Side-chain substitutions in a nanobody directed at a Deinococcus DsbD domain

The starting design was a nanobody (VHH) modelled against a Deinococcus protein containing the N-terminal domain of the thiol:disulfide interchange protein DsbD. It lay across a group of target strands and their neighbouring loops. All structures and binding effects described here were computed, not measured.

Target sequence: MIPSALLLTLALGAPTLDVRVSAQPGTTFSALAPSTVTVNVGGRDHVRPLRGVPDPSTPDAYTRLLPARLTLPAGTRGPATVRLRLFLCDKARGLCTVQEQTRRVLLTPGRALVVAFNAAPQGWQP

Starting design: QVKLEESGGGSVQAGGSLRLSCAASGHISSLALMGWFRQVPGKEREGVARISTRNDKTWYADSVRDRFTISQDNAKNTVYLQMNSLKLEDTAIYYCTLLMVDVSSGSGLIQVWGQGTQVTVSS

The two are predicted to dock like this:
């Protein structure tokens, strides 16, 4: 016999984030170290390395990053930040940099969110 | 920490050849991408050639393909740029660069630049 309270507790859903990164033409991502996505909620970080599609013409680089799906603990809710740390390169110039982007989202148990980012080379700094 | 030292620059007549060297010293991770950029004063830096120290894969800018060859000596942490059939438009400051994993953090990337060496091609 399963008590009703136990069934209700197990029904609390895990929020999921589908993090997608698009890029301007001429952008690659370094494969020498992982770019990452970090979701902070309730003061806790949930970190996931981003995977990519190898660029056959550029050593140790990806042509694009694959979507990352993060499933957070069941019952997780409230304001969250989604922070990318990207190792991106301008393919034509061969210059690489670290770029950070942040989005704020509201997590709801059992809900899935798509969070989209656009990576583009900015002015390169020394 | 990591230092890059370029050598081999100088003046040469059009059609001539030069060989640049870049030696890396200091603590260098086993994963590195080394290469050359050039800059004409008043213009943005442009990539010339790159080589992966891990697997010897190379990349060349279209403007230098078939004339320039990048190579490496992993035992000396040194890369070479053989520049043949030099043209007036190859005149620039040539910078060696290294991109590597930051061994202290294990997750970061470090890009290091040399001081530059002048290449001048005259008619």
């Amino acid at each position: 016999m399963i008590p009703s309270a136990l069934l209700l507790t197990l029904a609390l859903g895990a929020p999921t984030l589908d993090v997608r990164v698009s890029a301007q033409p001429g952008t690659t991502f370094s494969a020498l170290a992982p770019s990452t996505v970090t979701v902070n909620v309730g003061g806790r970080d949930h970190v996931r390395p981003l995977r990519g599609v190898p660029d056959p013409s550029t050593p140790d680089a990806y042509t694009r990053l694959l979507p990352a799906r993060l499933t957070l603990p069941a019952g997780t809710r409230g304001p969250a930040t989604v922070r990318l740390r990207l190792f991106l390169c301008d393919k034509a110039r061969g210059l690489c940099t670290v770029q950070e982007q942040t989005r704020r989202v509201l997590l709801t148990p059992g809900r899935a969110l798509v969070v989209a980012f656009n990576a583009a080379p900015q002015g390169w700094q020394p | 920490q990591v230092k890059l030292e370029e050598s081999g620059g100088g003046s040469v007549q059009a059609g001539g050849s030069l060989r640049l060297s870049c030696a890396a010293s200091g603590h260098i991770s086993s994963l590195a991408l080394m290469g050359w950029f050039r800059q004409v004063p008043g213009k943005e830096r442009e990539g010339v050639a790159r080589i992966s120290t891990r697997n010897d894969k190379t990349w060349y800018a279209d403007s230098v393909r078939d004339r320039f060859t990048i190579s490496q000596d992993n035992a000396k942490n040194t890369v070479y740029l053989q520049m043949n059939s030099l043209k007036l438009e190859d005149t620039a400051i040539y910078y060696c660069t290294l991109l590597m994993v930051d061994v202290s953090s294990g997750s970061g990337l470090i890009q290091v630049w040399g001081q530059g060496t002048q290449v001048t091609v005259s008619s």

Residues are numbered sequentially along each chain, without an antibody scheme. In CDR3, L99, V101 and L109 gathered around target L32, also reaching C96, A33 and F87 respectively. L33 of CDR1 and K57 of CDR2 rested on target P59, while S52 and R54 of CDR2 engaged target D60. Framework residues F37, E44 and W113 met target R93 to L95. Each candidate was made from, and compared with, the best design so far, termed the incumbent.

The first candidate, L33W, was predicted to bind worse. Leucine had rested on target P59, whereas the tryptophan variant could not be placed reliably, perhaps because the indole was too bulky.

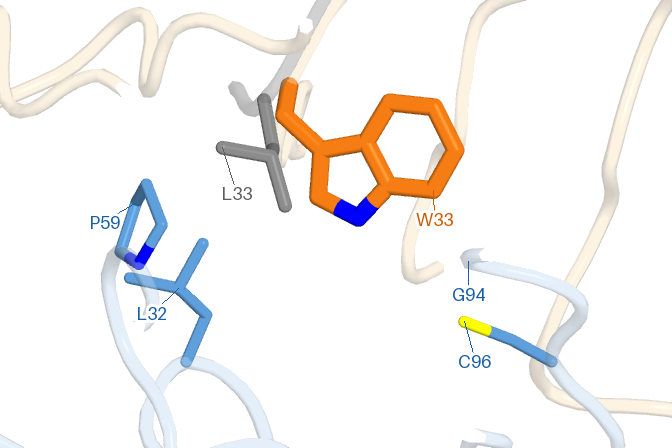
L33W near target L32 and P59, with the old side chain gray, the new one orange and target residues blue. Each close-up shows one of several predicted models, with close polar atoms joined by dashes; only those that persist from model to model count as bonds in the text.

The expected effect of L31F, R54K and W59I together was reduced engagement. Binder R54 had formed a salt bridge with target D60, while L31 grazed target L32 and W59 grazed S57 and P59. No dependable model emerged, and no single substitution could be blamed.

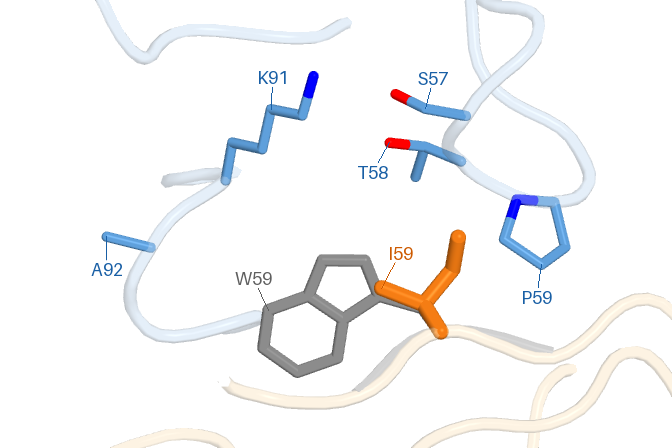
W59I, laid onto the earlier pose, near target S57, P59 and A92.

The binder bearing L33M, L99I and L109H was computed to hold less well than the incumbent. These leucines had covered target P59, L32, C96 and F87. Reshaping them together may have disrupted that nonpolar surface, although the new contacts were uncertain.

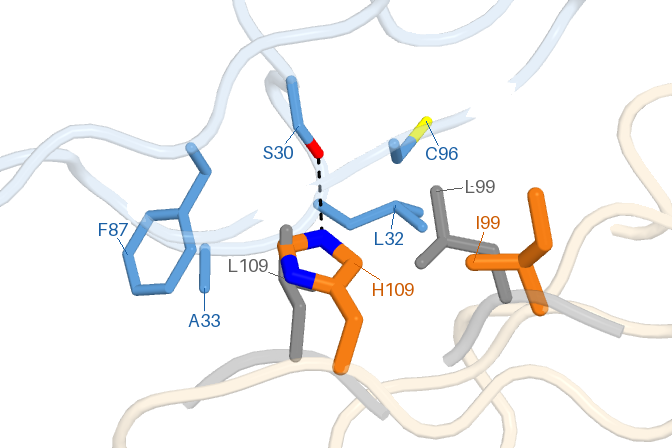
L109H and L99I near target L32, F87 and C96.

In our screen, L109R was predicted to weaken binding. The leucine had lain against target L32 and F87, an unfavorable setting for a charge, which may explain why the variant found no settled position.

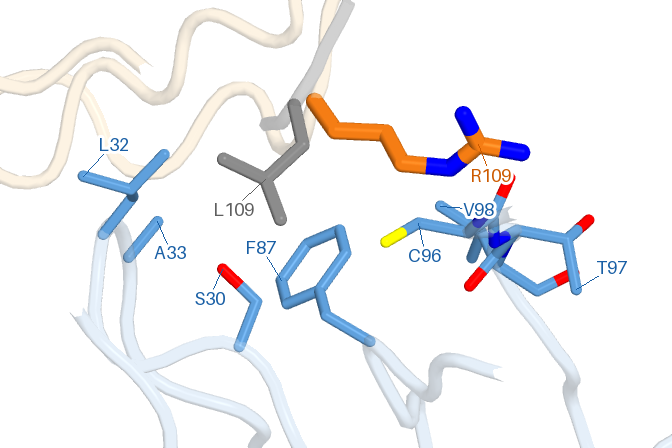
L109R, laid onto the earlier pose, near target L32 and F87.

For S52G, the predicted result was little or no change. Glycine only brushed target P59 and D60, and both the serine's hydrogen bond and the binder R54 salt bridge to D60 disappeared. These exposed polar contacts apparently contributed little here, and the incumbent was retained.

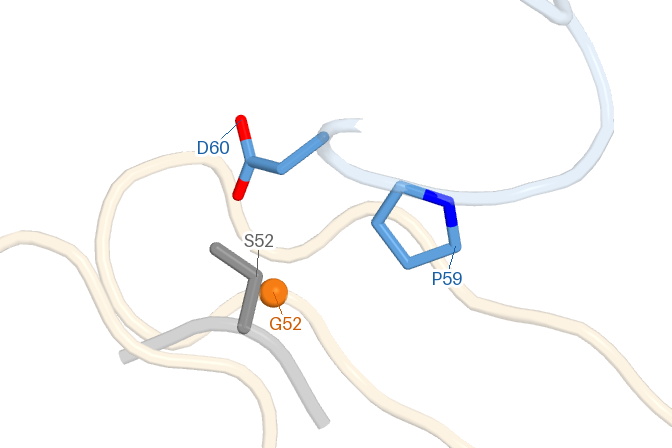
S52G near target P59 and D60.

Modelled engagement fell with K57P. The lysine had lain against target P59, and the variant had no reliable placement. Proline may have shortened that reach or strained the CDR2 backbone.

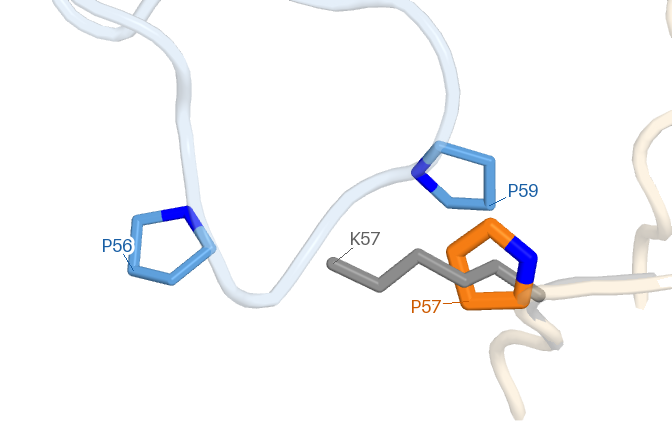
K57P, laid onto the earlier pose, near target P56 and P59.

The binder carrying L33F was expected to attach less well. Leucine's contact with target P59 gave way to an uncertain model, suggesting that a rigid ring fitted poorly despite being hydrophobic.

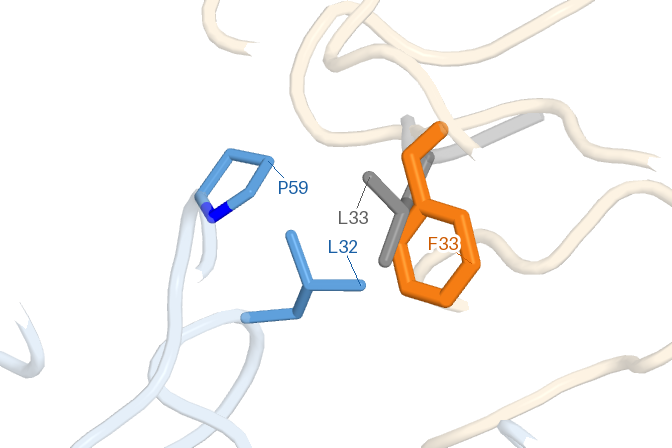
L33F near target L32 and P59.

Together, L31K, S52N and L109F were predicted to strengthen binding, and this candidate became the incumbent. Where leucine had met target L32 and F87, phenylalanine spread across S30, F87, C96, T97 and V98, and binder L33 gained contact with target L32. Binder K31 still only grazed L32, and N52 kept the hydrogen bond to target D60, although the R54 salt bridge was lost. The ring's broader coverage was a plausible cause, but was not tested alone.

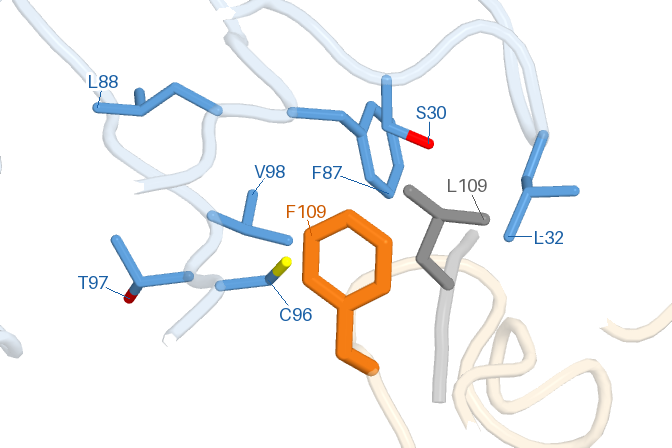
L109F near target S30, F87, C96, T97 and V98.

L33T was predicted to bind worse. Leucine had now been touching target L32, P59 and D60, and the threonine variant could not be positioned with confidence. A shorter, more polar side chain presumably left that space poorly filled.

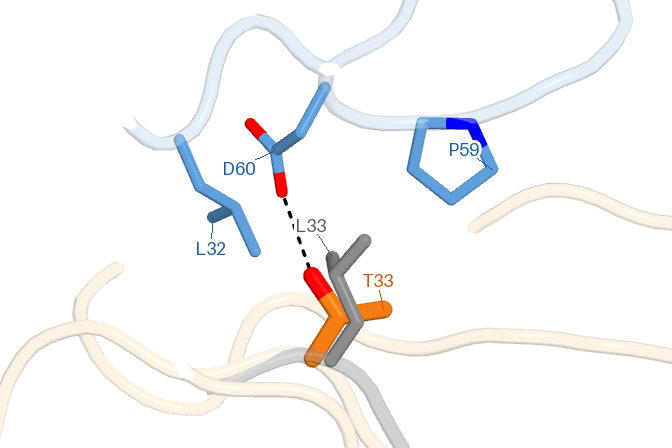
L33T near target L32, P59 and D60.

The computed effect of Q111R, in CDR3, was greatly improved engagement, and it was carried forward. Glutamine had hydrogen-bonded to the backbone of target G94 and C96, while arginine kept only the G94 bond. Binder F37 gained target L95 and W113 gained P126, as W59 lost S57. The longer side chain may have let the framework settle closer, though the contacts did not fully explain so large a gain.

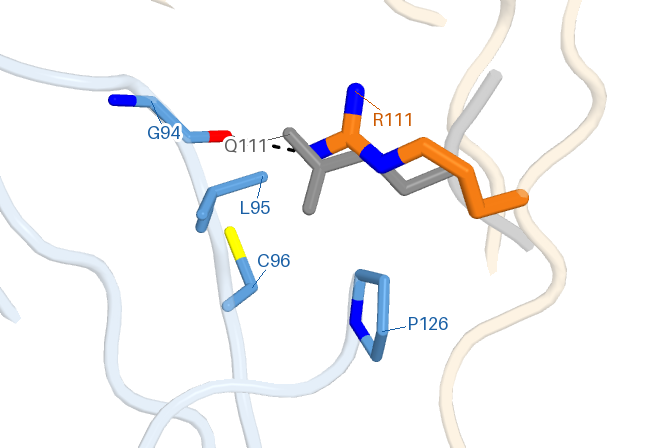
Q111R near target G94, L95, C96 and P126.

The binder bearing the reversion N52S was predicted to hold better and became the incumbent. Asparagine had by now only skimmed target D60. Serine restored the hydrogen bond, and the binder R54 salt bridge returned, suggesting that the compact hydroxyl suited this geometry.

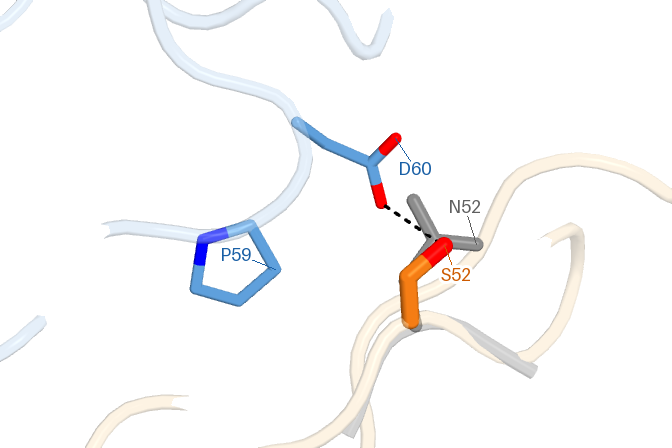
N52S near target P59 and D60.

In the screen, K31N, F109L and R111Q were jointly predicted to weaken binding greatly. Asparagine loosened the contact that K31 had developed with target L32, and leucine retained only F87 of the ring's footprint. Glutamine bonded to the backbone of target G94 and C96 and touched L95, but binder L33, F37 and W59 lost target L32, L95 and A92 respectively. The combined losses apparently outweighed the added bond.

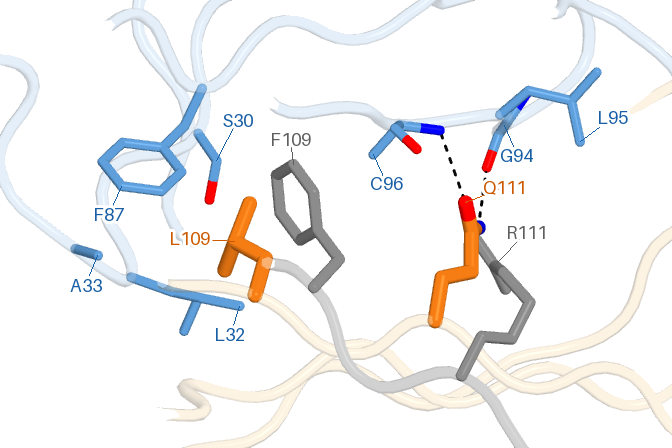
F109L and R111Q near target F87, G94, L95 and C96.

For S107Q, G108F and F109W, all in CDR3, the expected result was far worse binding. Binder S107 had made a backbone hydrogen bond to target R85, G108 had skimmed R85, F87 and V98, and F109 had covered the strands. Enlarging all three may have crowded the loop, and no trustworthy model resulted.

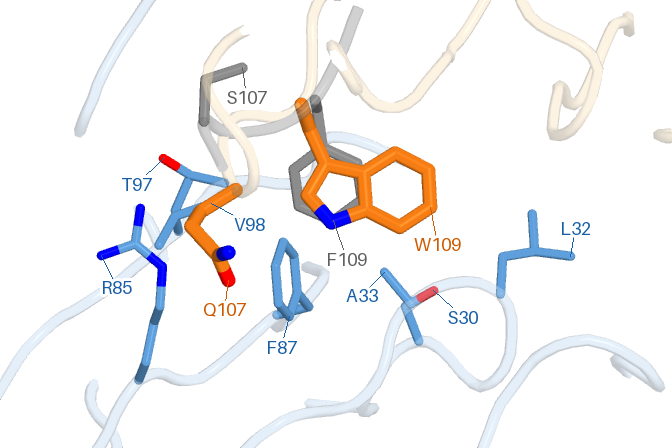
F109W and S107Q near target R85, F87 and V98.

Predicted engagement dropped sharply with L33Y. Tyrosine exchanged leucine's contacts with target L32 and P59 for a hydrogen bond to the G94 backbone. Binder V101 lost target F87, and G106 lost its backbone bond to R85, suggesting that accommodating the ring disturbed CDR3.

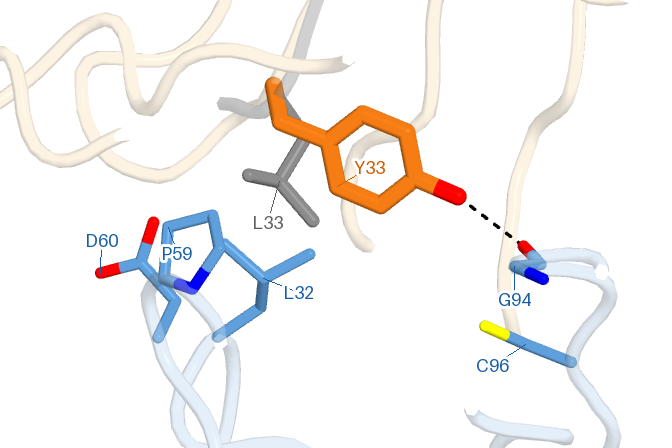
L33Y near target L32, P59 and G94.

The binder bearing S52G, L99I and F109Y was expected to hold far less well. The original residues had engaged target D60, L32 and the strands around C96, but the variant's placement was uncertain. Glycine had been tolerated in the starting design, so altered branching or the added hydroxyl might have been responsible.

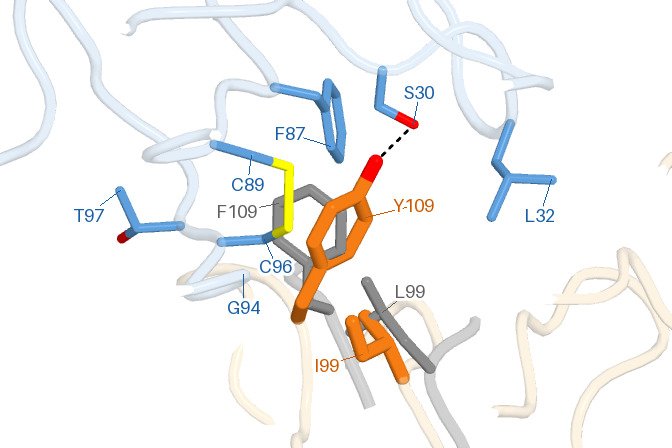
F109Y and L99I near target L32, F87 and C96.

L99S was predicted to weaken binding substantially. Leucine had bridged target L32 and C96. The serine variant yielded no reliable complex, consistent with a small polar residue leaving a hydrophobic gap.

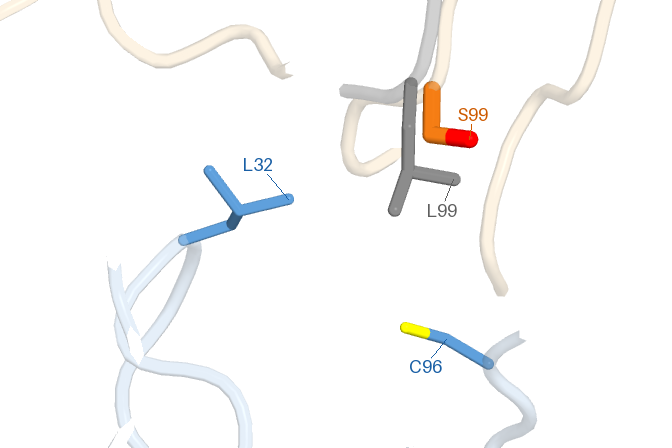
L99S near target L32 and C96.

For L33F, V101S and R111N, much worse binding was predicted. The nanobody adopted a different pose, with phenylalanine on target L32 and F87 instead of L32 and P59. Serine made only glancing contacts where valine had covered L32, A33 and F87, and asparagine bonded to the backbone of target V98 rather than G94. The rearrangement obscured individual contributions.

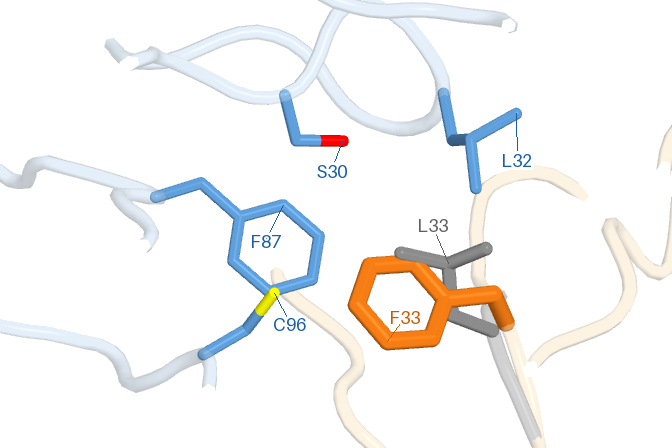
L33F near target L32 and F87, with the old binder laid onto the new pose.

The modelled effect of G106A, S107T and R111H was greatly reduced engagement. Both backbone bonds to target R85 vanished, with alanine making no steady contact and threonine grazing V98. Histidine lay against target L95 without arginine's bond to G94, and binder L33 lost target L32. Either the altered loop or the shorter residue at 111 could have contributed.

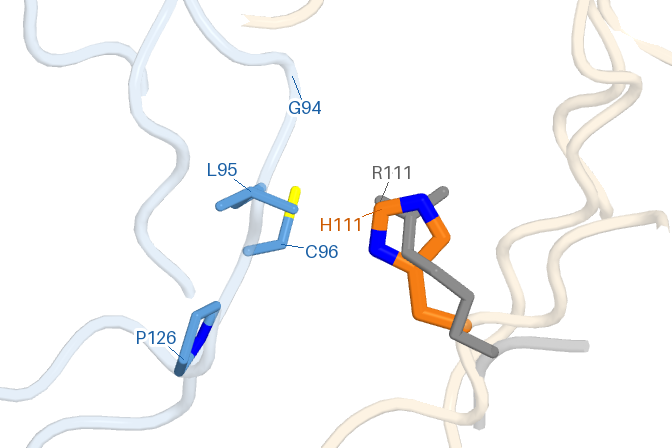
R111H near target G94, L95 and P126.

The best design overall carried L31K, L109F and Q111R, with serine restored at position 52. It was predicted to bind far better than the starting design, with a confidently modelled interface.

Final design: QVKLEESGGGSVQAGGSLRLSCAASGHISSKALMGWFRQVPGKEREGVARISTRNDKTWYADSVRDRFTISQDNAKNTVYLQMNSLKLEDTAIYYCTLLMVDVSSGSGFIRVWGQGTQVTVSS

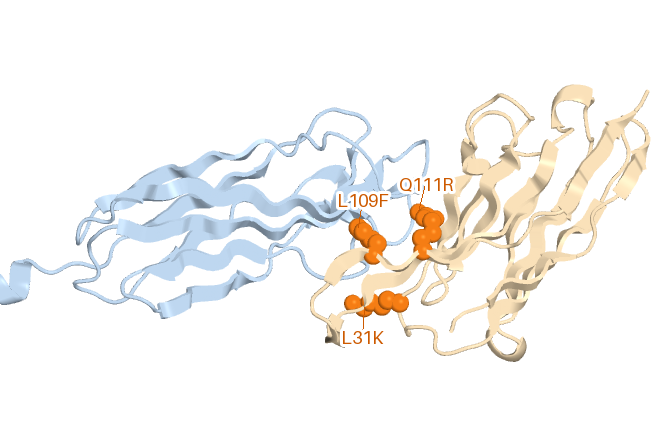
The final complex, with the target pale blue, the binder pale orange and side chains differing from the start as orange spheres.

The predictions favored a closely fitted hydrophobic center, with binder L33, L99 and V101 around target L32 and F109 across the strands bearing F87 and V98. Position 33 preferred leucine to every replacement tried, and neither serine at 99 nor arginine at 109 was tolerated. Phenylalanine at 109, like lysine at 31, arrived only in combination. The clearest single gain came from arginine at 111, bonded to the target G94 backbone beside the framework contacts with L95 and P126.

At the margins, the models favored serine over asparagine at 52, alongside R54, facing target D60, and lysine over proline at 57, against P59. They also retained binder E44 opposite target R93 and the small G106 and S107 beside R85, though none of these was varied alone. Above all, the predictions argued against aromatic rings at 33, and against giving up nonpolar coverage at the center for polar or charged groups.